Designing a minibinder against a PqqD family chaperone

The target is a PqqD family peptide modification chaperone from Allosaccharopolyspora coralli.

Target sequence: MKVNLCRHVTHSAFPDGSAVLLDGKAGRYWQLNETGNLMLKHLLSGQSATETARLMGSELPVSPAQLEHDLAILITQLESANLVRRKK

Starting binder: SFLEKNKDKGAYFAPGGEITPEEQQFLKDFLELMEEREELKKEYSEEEVNKRLKKKREKIEKKLEKIIKKAKKAGEPKPKSSLMDYVIEYFKNN

Folding the sequences together gives this model.
């Protein structure tokens, strides 16, 4: 599954690898830790959740299956917050 | 799955707080400065990076002072977001 950032959302990373999503429409922001931000960066670059899990699984001591599960949860949370939309 | 509760082992995503339109534009400008700073640090010493970004930093710091002064004049406590707290600490320490 691929996603795009909603137009009203700005994505910015801190030096420690964590990030914020600034929601200009809602007047609020959201936080991502380093792992969540890495997931999002892969998805925004056009990679599927499956491909993202494979790439991250080669670098982390976490199975690709667990990563794919976590990715699905993250995408649902981001959609529910109106921060991303699924790409056809 | 571990996303929301265990920051040490998985992805973490959470609401951060409310921001005004003025704070929003300010935070965007500040975070762009931080990104530019990180890119420059790949090639230059911290001293040279600070020199190259001095004017942009001063402009952003002046905007922060206006936001703080406006909140103070209104009798409000410090801004409600931990992100604004982070920025305030950044300028105290850097």
């Amino acid at each position: 599954m691929k996603v795009n950032l909603c137009r009203h959302v700005t994505h910015s990373a801190f030096p420690d690898g964590s990030a914020v999503l600034l929601d200009g429409k809602a007047g609020r922001y959201w936080q991502l830790n380093e792992t969540g931000n890495l997931m999002l960066k892969h998805l925004l670059s056009g990679q599927s959740a499956t491909e993202t899990a494979r790439l991250m699984g080669s670098e982390l001591p976490v199975s690709p299956a667990q990563l794919e599960h976590d990715l699905a949860i993250l995408i649902t949370q981001l959609e529910s917050a109106n921060l991303v939309r699924r790409k056809k | 799955s571990f996303l929301e509760k265990n920051k040490d082992k998985g992805a973490y995503f959470a609401p951060g707080g409310e921001i005004t339109p003025e704070e929003q534009q300010f935070l965007k400008d500040f975070l762009e400065l931080m990104e530019e700073r990180e890119e420059l640090k790949k090639e230059y010493s911290e001293e040279e990076v600070n020199k190259r970004l001095k004017k942009k930093r001063e402009k952003i710091e002046k905007k922060l002072e206006k936001i703080i002064k406006k909140a103070k004049k209104a009798g409000e406590p410090k801004p409600k977001s931990s992100l604004m707290d982070y920025v305030i600490e950044y300028f105290k320490n850097n």

All structures and binding outcomes here are computed predictions, and none has been measured in an experiment.

1. Problem: The binder's Ala71 sits in its third helix and has no steady contact with the target. Does glutamate in place of Ala71 give better predicted affinity than the starting design has? Solution: No, about equal affinity. The glutamate finds no lasting partner either, so its charge is probably too remote to matter. The starting design remains the best design so far.

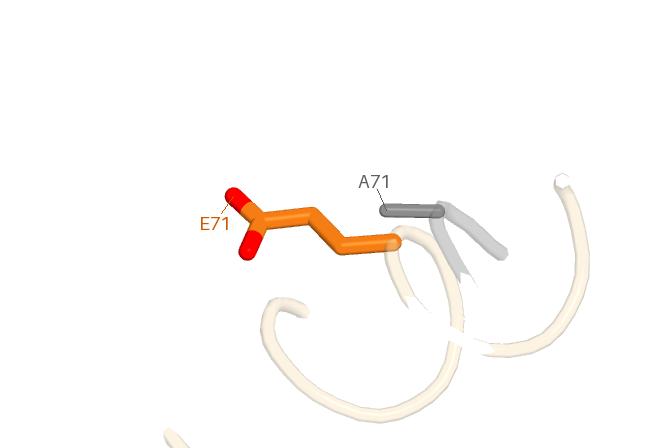
Glutamate in place of Ala71, with the old side chain gray and the new one orange; target residues, blue in these close-ups, are too distant to be drawn here. Throughout, dashed lines are the polar contacts of just the one model drawn; the text goes by what most predictions agree on, which may be fewer bonds.

2. Problem: Ala14, in the binder's strand, shares a backbone hydrogen bond with target Gln31. If I introduce phenylalanine in place of Ala14, does predicted binding go down? Solution: Yes, it drops. The bond survives and the ring rests against Gln31, but binder Glu38 loses touch with target Pro15. A bulky ring beside a polar residue may unsettle the fit, and alanine stays.

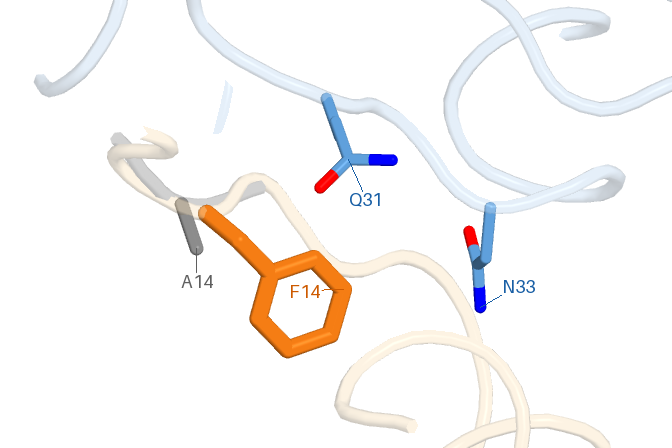
Phenylalanine in place of Ala14, with target Gln31 and Asn33.

3. Problem: Leu83, in the binder's fourth helix, lies against target Phe14, Val20 and Tyr29, and its backbone hydrogen-bonds to Tyr29. What does threonine in place of Leu83 do to predicted affinity? Solution: It lowers it. Threonine touches the same residues but loses the hydrogen bond. Shorter and more polar, it probably suits this hydrophobic patch less well, so leucine stays.

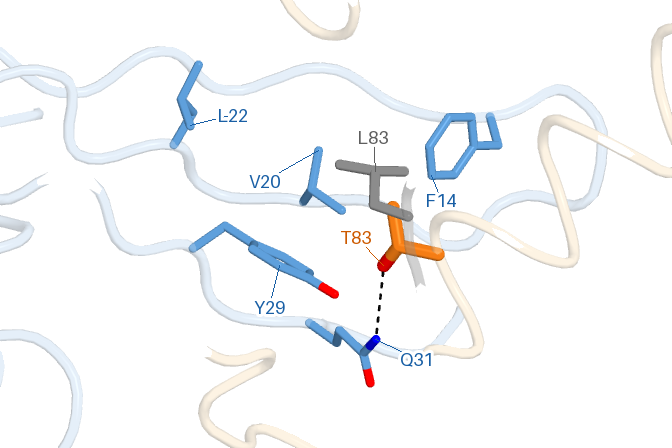
Threonine in place of Leu83, with target Phe14, Val20 and Tyr29.

4. Problem: Lys28, in the binder's second helix, touches target Thr10. Does isoleucine in place of Lys28 give better predicted affinity than the best design so far has? Solution: No, about the same. Isoleucine also touches Thr10, suggesting that this contact needs no positive charge. The mutation is not kept.

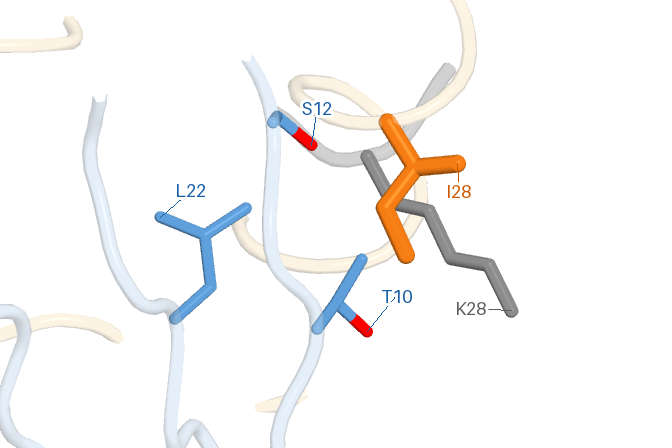
Isoleucine in place of Lys28, with target Thr10, Ser12 and Leu22.

5. Problem: Binder Leu83 still covers target Phe14, Val20 and Tyr29. If I introduce methionine in place of Leu83, does predicted binding go down? Solution: Yes, it falls. Methionine keeps Phe14 and Tyr29 but gives up Val20 and the backbone hydrogen bond. Binder Ser82 also switches its hydrogen bond from target Tyr29 to Gln31, while binder Ser81 takes up Tyr29. Being hydrophobic seems insufficient here, and the mutant is set aside.

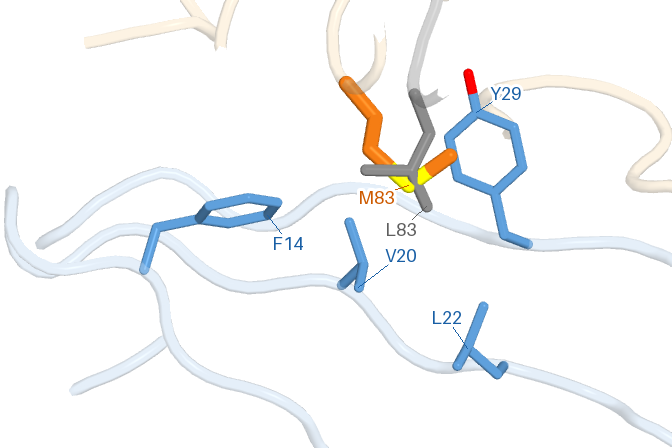
Methionine in place of Leu83, with target Phe14, Val20 and Tyr29.

6. Problem: Leu31, in the binder's second helix, rests on target Ser12 and Phe14. What does serine in place of Leu31 do to predicted affinity? Solution: It leaves it about unchanged. Serine keeps Ser12 and hydrogen-bonds to the backbone of target Ala13, while binder Leu27 and Phe30 now reach Phe14. These gains may offset the lost leucine, but the mutation is not adopted.

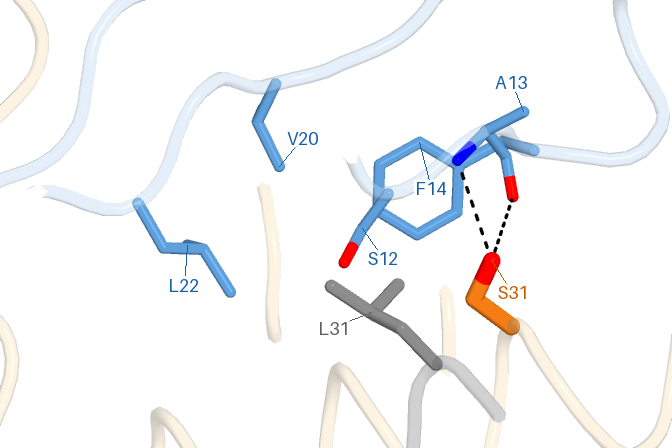
Serine in place of Leu31, with target Ser12, Ala13 and Phe14.

7. Problem: With binder Leu31 still on target Ser12 and Phe14, does isoleucine in place of Leu31 give better predicted affinity? Solution: No, about equal affinity. Isoleucine touches only Ser12, and binder Met34 picks up Phe14. Again a neighbor seems to compensate, and leucine remains.

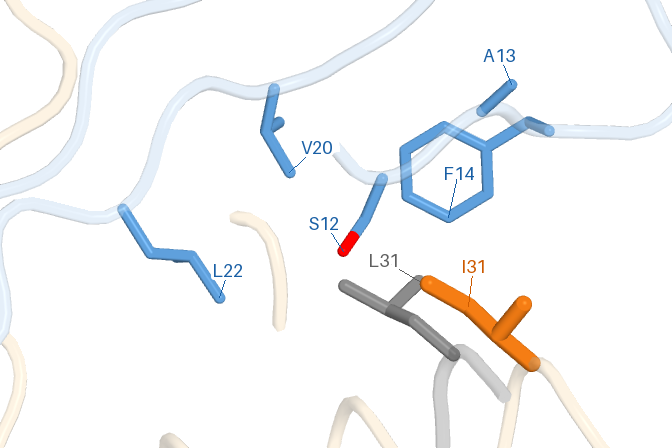
Isoleucine in place of Leu31, with target Ser12 and Phe14.

8. Problem: Gln24, in the binder's second helix, touches Gly24 in a target loop. If I introduce arginine in place of Gln24, does predicted binding go down? Solution: No, it holds steady. Arginine reaches target Leu22 as well as Gly24, but forms no salt bridge with nearby target Asp23. An unpaired charge may cancel the benefit of the added contact. The mutation is not kept.

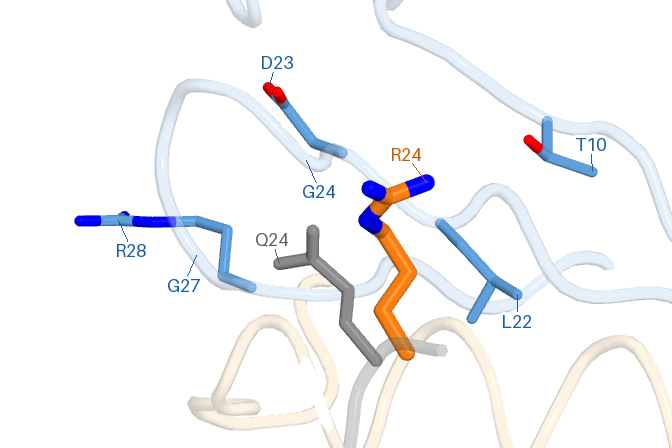
Arginine in place of Gln24, with target Leu22, Asp23 and Gly24.

9. Problem: Tyr12, in the loop before the binder's strand, lies against target Asn33 and hydrogen-bonds to it through its own backbone. What does aspartate in place of Tyr12 do to predicted affinity? Solution: It raises it. Aspartate keeps the same contacts, so the ring appears dispensable. Elsewhere, binder Leu31 gains target Val20 and Leu22, binder Met34 gains target Phe14, and binder Leu83 leaves Val20. The second helix may settle more snugly, though the local contacts do not explain why. This mutant becomes the best design so far.

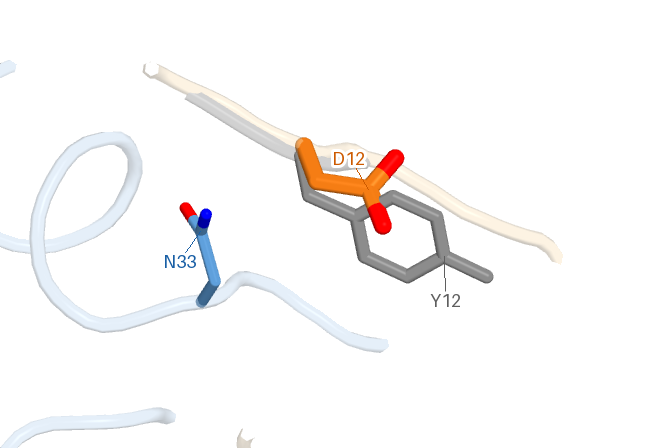
Aspartate in place of Tyr12, with target Asn33.

10. Problem: Phe13, in the binder's strand, nestles among target Trp30, Leu32, Leu74, Gln77, Leu78, Ala81 and Leu83. Does isoleucine in place of Phe13 give better predicted affinity than the best design so far has? Solution: No, about equal affinity. Isoleucine no longer reaches target Ala81 or Leu83 but holds the rest. This largely hydrophobic pocket apparently accepts an aliphatic side chain too. Phenylalanine is retained.

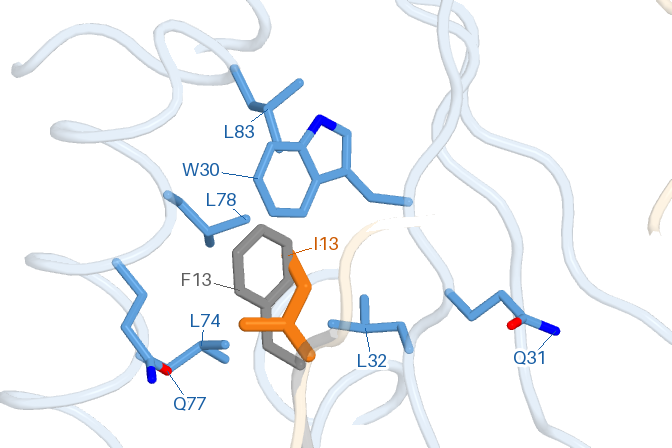
Isoleucine in place of Phe13, with target Trp30, Leu32, Leu74, Gln77 and Leu78.

11. Problem: Binder Gln24 touches only target Gly24. If I introduce methionine in place of Gln24, does predicted binding go down? Solution: No, it goes up. Methionine lies along target Leu22, Asp23, Gly24 and Gly27. Glycines leave the backbone exposed, and a flexible nonpolar chain can probably cover it and Leu22 without the cost of shielding glutamine's amide or arginine's charge from water. The mutation joins Asp12 in the best design so far.

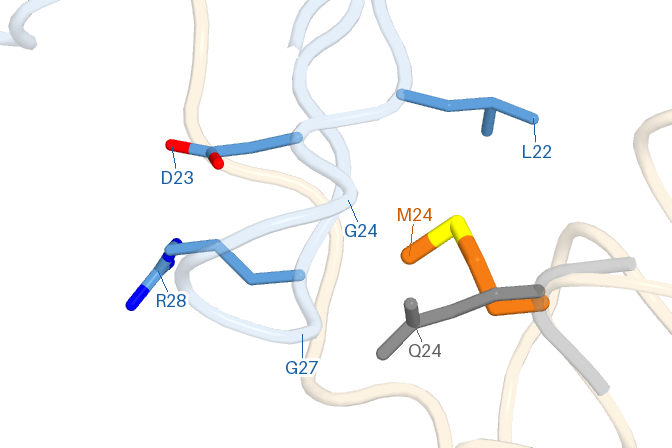
Methionine in place of Gln24, with target Leu22, Asp23, Gly24 and Gly27.

12. Problem: Binder Leu83 now touches target Phe14 and Tyr29, with its backbone still bonded to Tyr29. What does isoleucine in place of Leu83 do to predicted affinity? Solution: It lowers it. Isoleucine keeps all of this and adds target Val20, although binder Met34 loses Phe14. A broken hydrogen bond therefore cannot explain every setback at this position. Leucine's particular shape is the likelier requirement, and it stays.

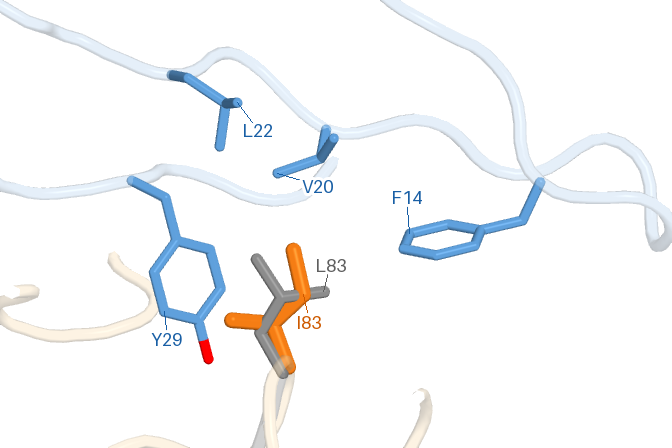
Isoleucine in place of Leu83, with target Phe14, Val20 and Tyr29.

13. Problem: Gly16, in the binder's strand, makes a backbone hydrogen bond with the backbone of target Tyr29. Does proline in place of Gly16 give better predicted affinity? Solution: No, far poorer affinity. Proline touches target Trp30, but the bond to Tyr29 disappears. With no amide hydrogen and a ring that restricts its backbone, proline probably disrupts the pairing of the strands. Glycine stays.

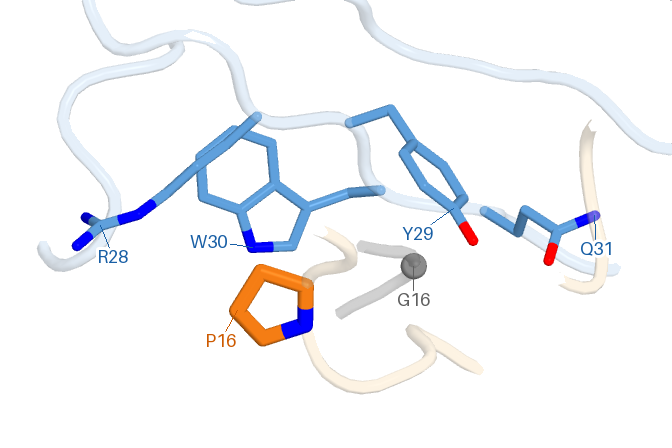
Proline in place of Gly16, with target Tyr29 and Trp30.

14. Problem: Ser81, in the loop before the binder's fourth helix, only grazes target Tyr29. If I introduce alanine in place of Ser81, does predicted binding go down? Solution: No, it holds steady. Alanine is just as marginal a contact, so the hydroxyl probably contributes little. The mutation is not carried forward.

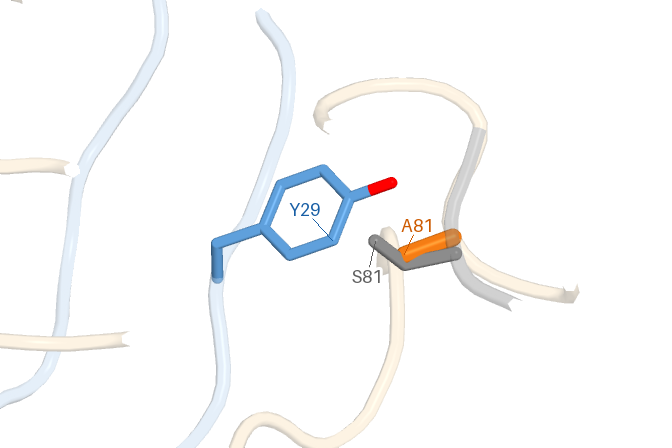
Alanine in place of Ser81, with target Tyr29.

15. Problem: Glu18, at the end of the binder's strand, brushes target Gly27 and Arg28. What does aspartate in place of Glu18 do to predicted affinity? Solution: It leaves it about unchanged. Aspartate forms a salt bridge with Arg28, but such pairs often gain little when water competes for both charges, as may happen here. Glutamate remains.

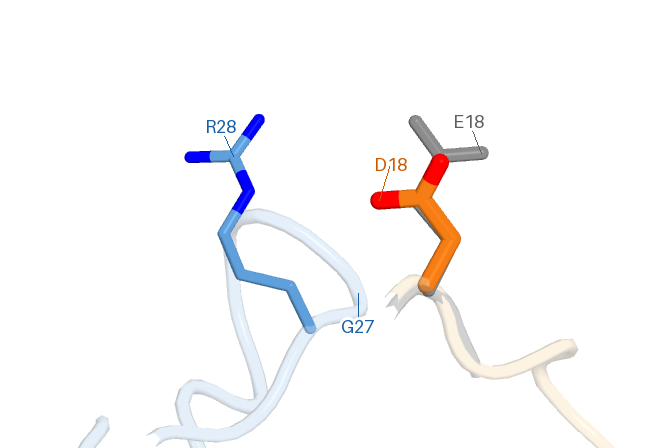
Aspartate in place of Glu18, with target Gly27 and Arg28.

16. Problem: Binder Leu31 now spans target Ser12, Phe14, Val20 and Leu22. Does phenylalanine in place of Leu31 give better predicted affinity than the best design so far has? Solution: No, about the same. The ring keeps all but Leu22. Binder Glu35 loses its hydrogen bond to target Ser12, while the backbone of binder Gly16 gains one to target Arg28. The changes may balance out, and leucine stays.

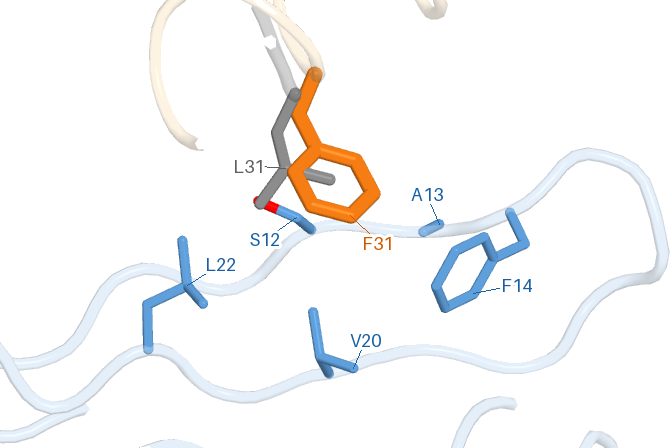
Phenylalanine in place of Leu31, with target Ser12, Phe14, Val20 and Leu22.

17. Problem: Binder Glu18 still lies just within reach of target Gly27 and Arg28. If I introduce alanine in place of Glu18, does predicted binding go down? Solution: No, it holds steady. Alanine skims the same residues. Since neither forming a salt bridge nor removing the charge matters much, this side chain seems peripheral. The mutation is not kept.

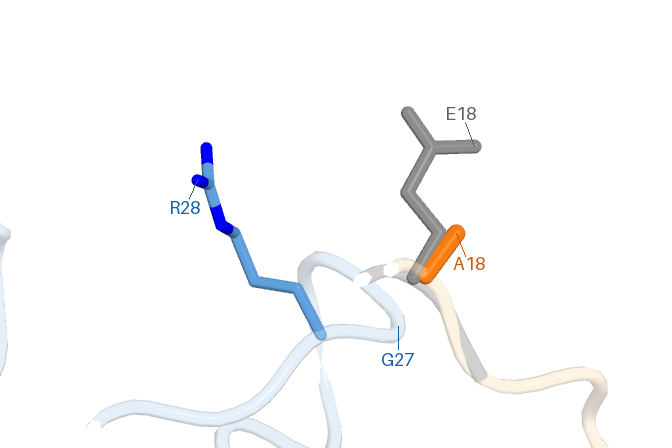
Alanine in place of Glu18, with target Gly27 and Arg28.

18. Problem: Binder Leu31 remains against target Ser12, Phe14, Val20 and Leu22. What does methionine in place of Leu31 do to predicted affinity? Solution: It lowers it sharply. Methionine loses Phe14, as does binder Met34, and binder Glu35 no longer bonds to Ser12. Uncovering Phe14 may contribute, since the tolerated mutants all kept this helix on that ring, but the contacts hardly explain so large a drop. The mutant is set aside.

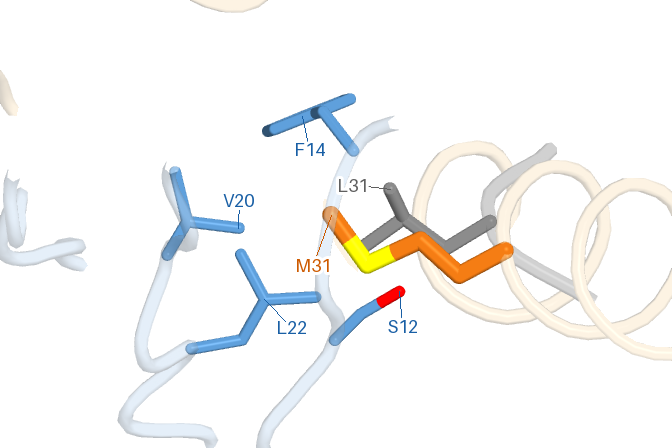
Methionine in place of Leu31, with target Ser12, Phe14, Val20 and Leu22.

19. Problem: Binder Leu83 sits against target Phe14 and Tyr29, hydrogen-bonding to the latter through its backbone. Does serine in place of Leu83 give better predicted affinity? Solution: No, far poorer affinity. Serine still touches Phe14 and hydrogen-bonds to target Gln31, but loses Tyr29 altogether. Binder Leu31 also leaves target Val20, and binder Met34 leaves Phe14. A small polar group probably fills leucine's space especially poorly, so leucine stays.

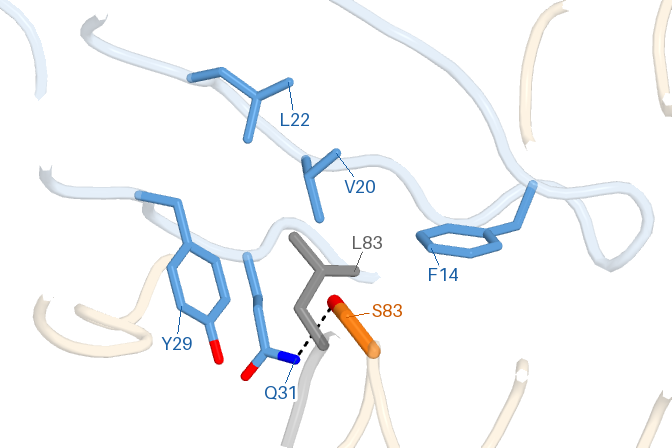
Serine in place of Leu83, with target Phe14, Tyr29 and Gln31.

The best design overall carries aspartate in place of Tyr12 and methionine in place of Gln24. It is predicted to bind far better than the starting design, and its interface is modelled with confidence.

Final binder: SFLEKNKDKGADFAPGGEITPEEMQFLKDFLELMEEREELKKEYSEEEVNKRLKKKREKIEKKLEKIIKKAKKAGEPKPKSSLMDYVIEYFKNN

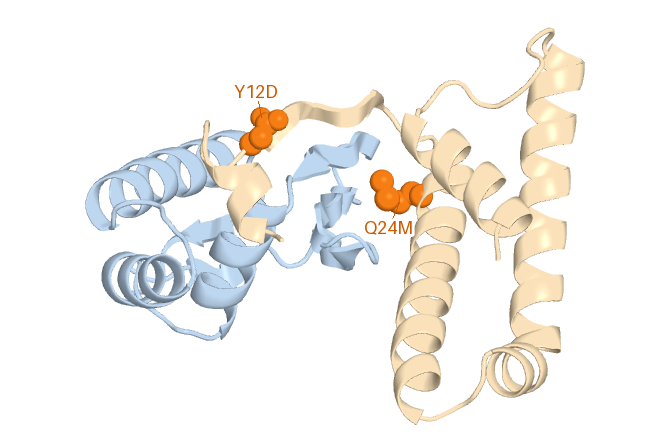
The final complex, with the target pale blue, the binder pale orange and the side chains that differ from the start as orange spheres.

What does this target want from a binder? The predictions favor an extended segment whose backbone pairs with target Gly27, Tyr29, Gln31 and Asn33, here through binder Ile19, Gly16 and Gly17, Ala14 and Asp12. Along it they favor aspartate over tyrosine at position 12, alanine over phenylalanine at 14, and glycine over proline at 16. Position 13 fills the pocket by target Trp30, Leu32, Leu74 and Leu78, where hydrophobic phenylalanine and isoleucine do about equally well.

In the binder's helices, the predictions favor methionine at position 24, against target Leu22 and the loop after it, and leucine at 83, against target Phe14 and Tyr29. Leucine at 31 covers target Phe14, Val20 and Leu22, although serine, isoleucine and phenylalanine are each tolerated where tried. The mutations tried at binder positions 18, 28, 71 and 81 make little predicted difference. The changes to avoid are bulk at 14, threonine, methionine or isoleucine at 83, and above all proline at 16, methionine at 31 and serine at 83.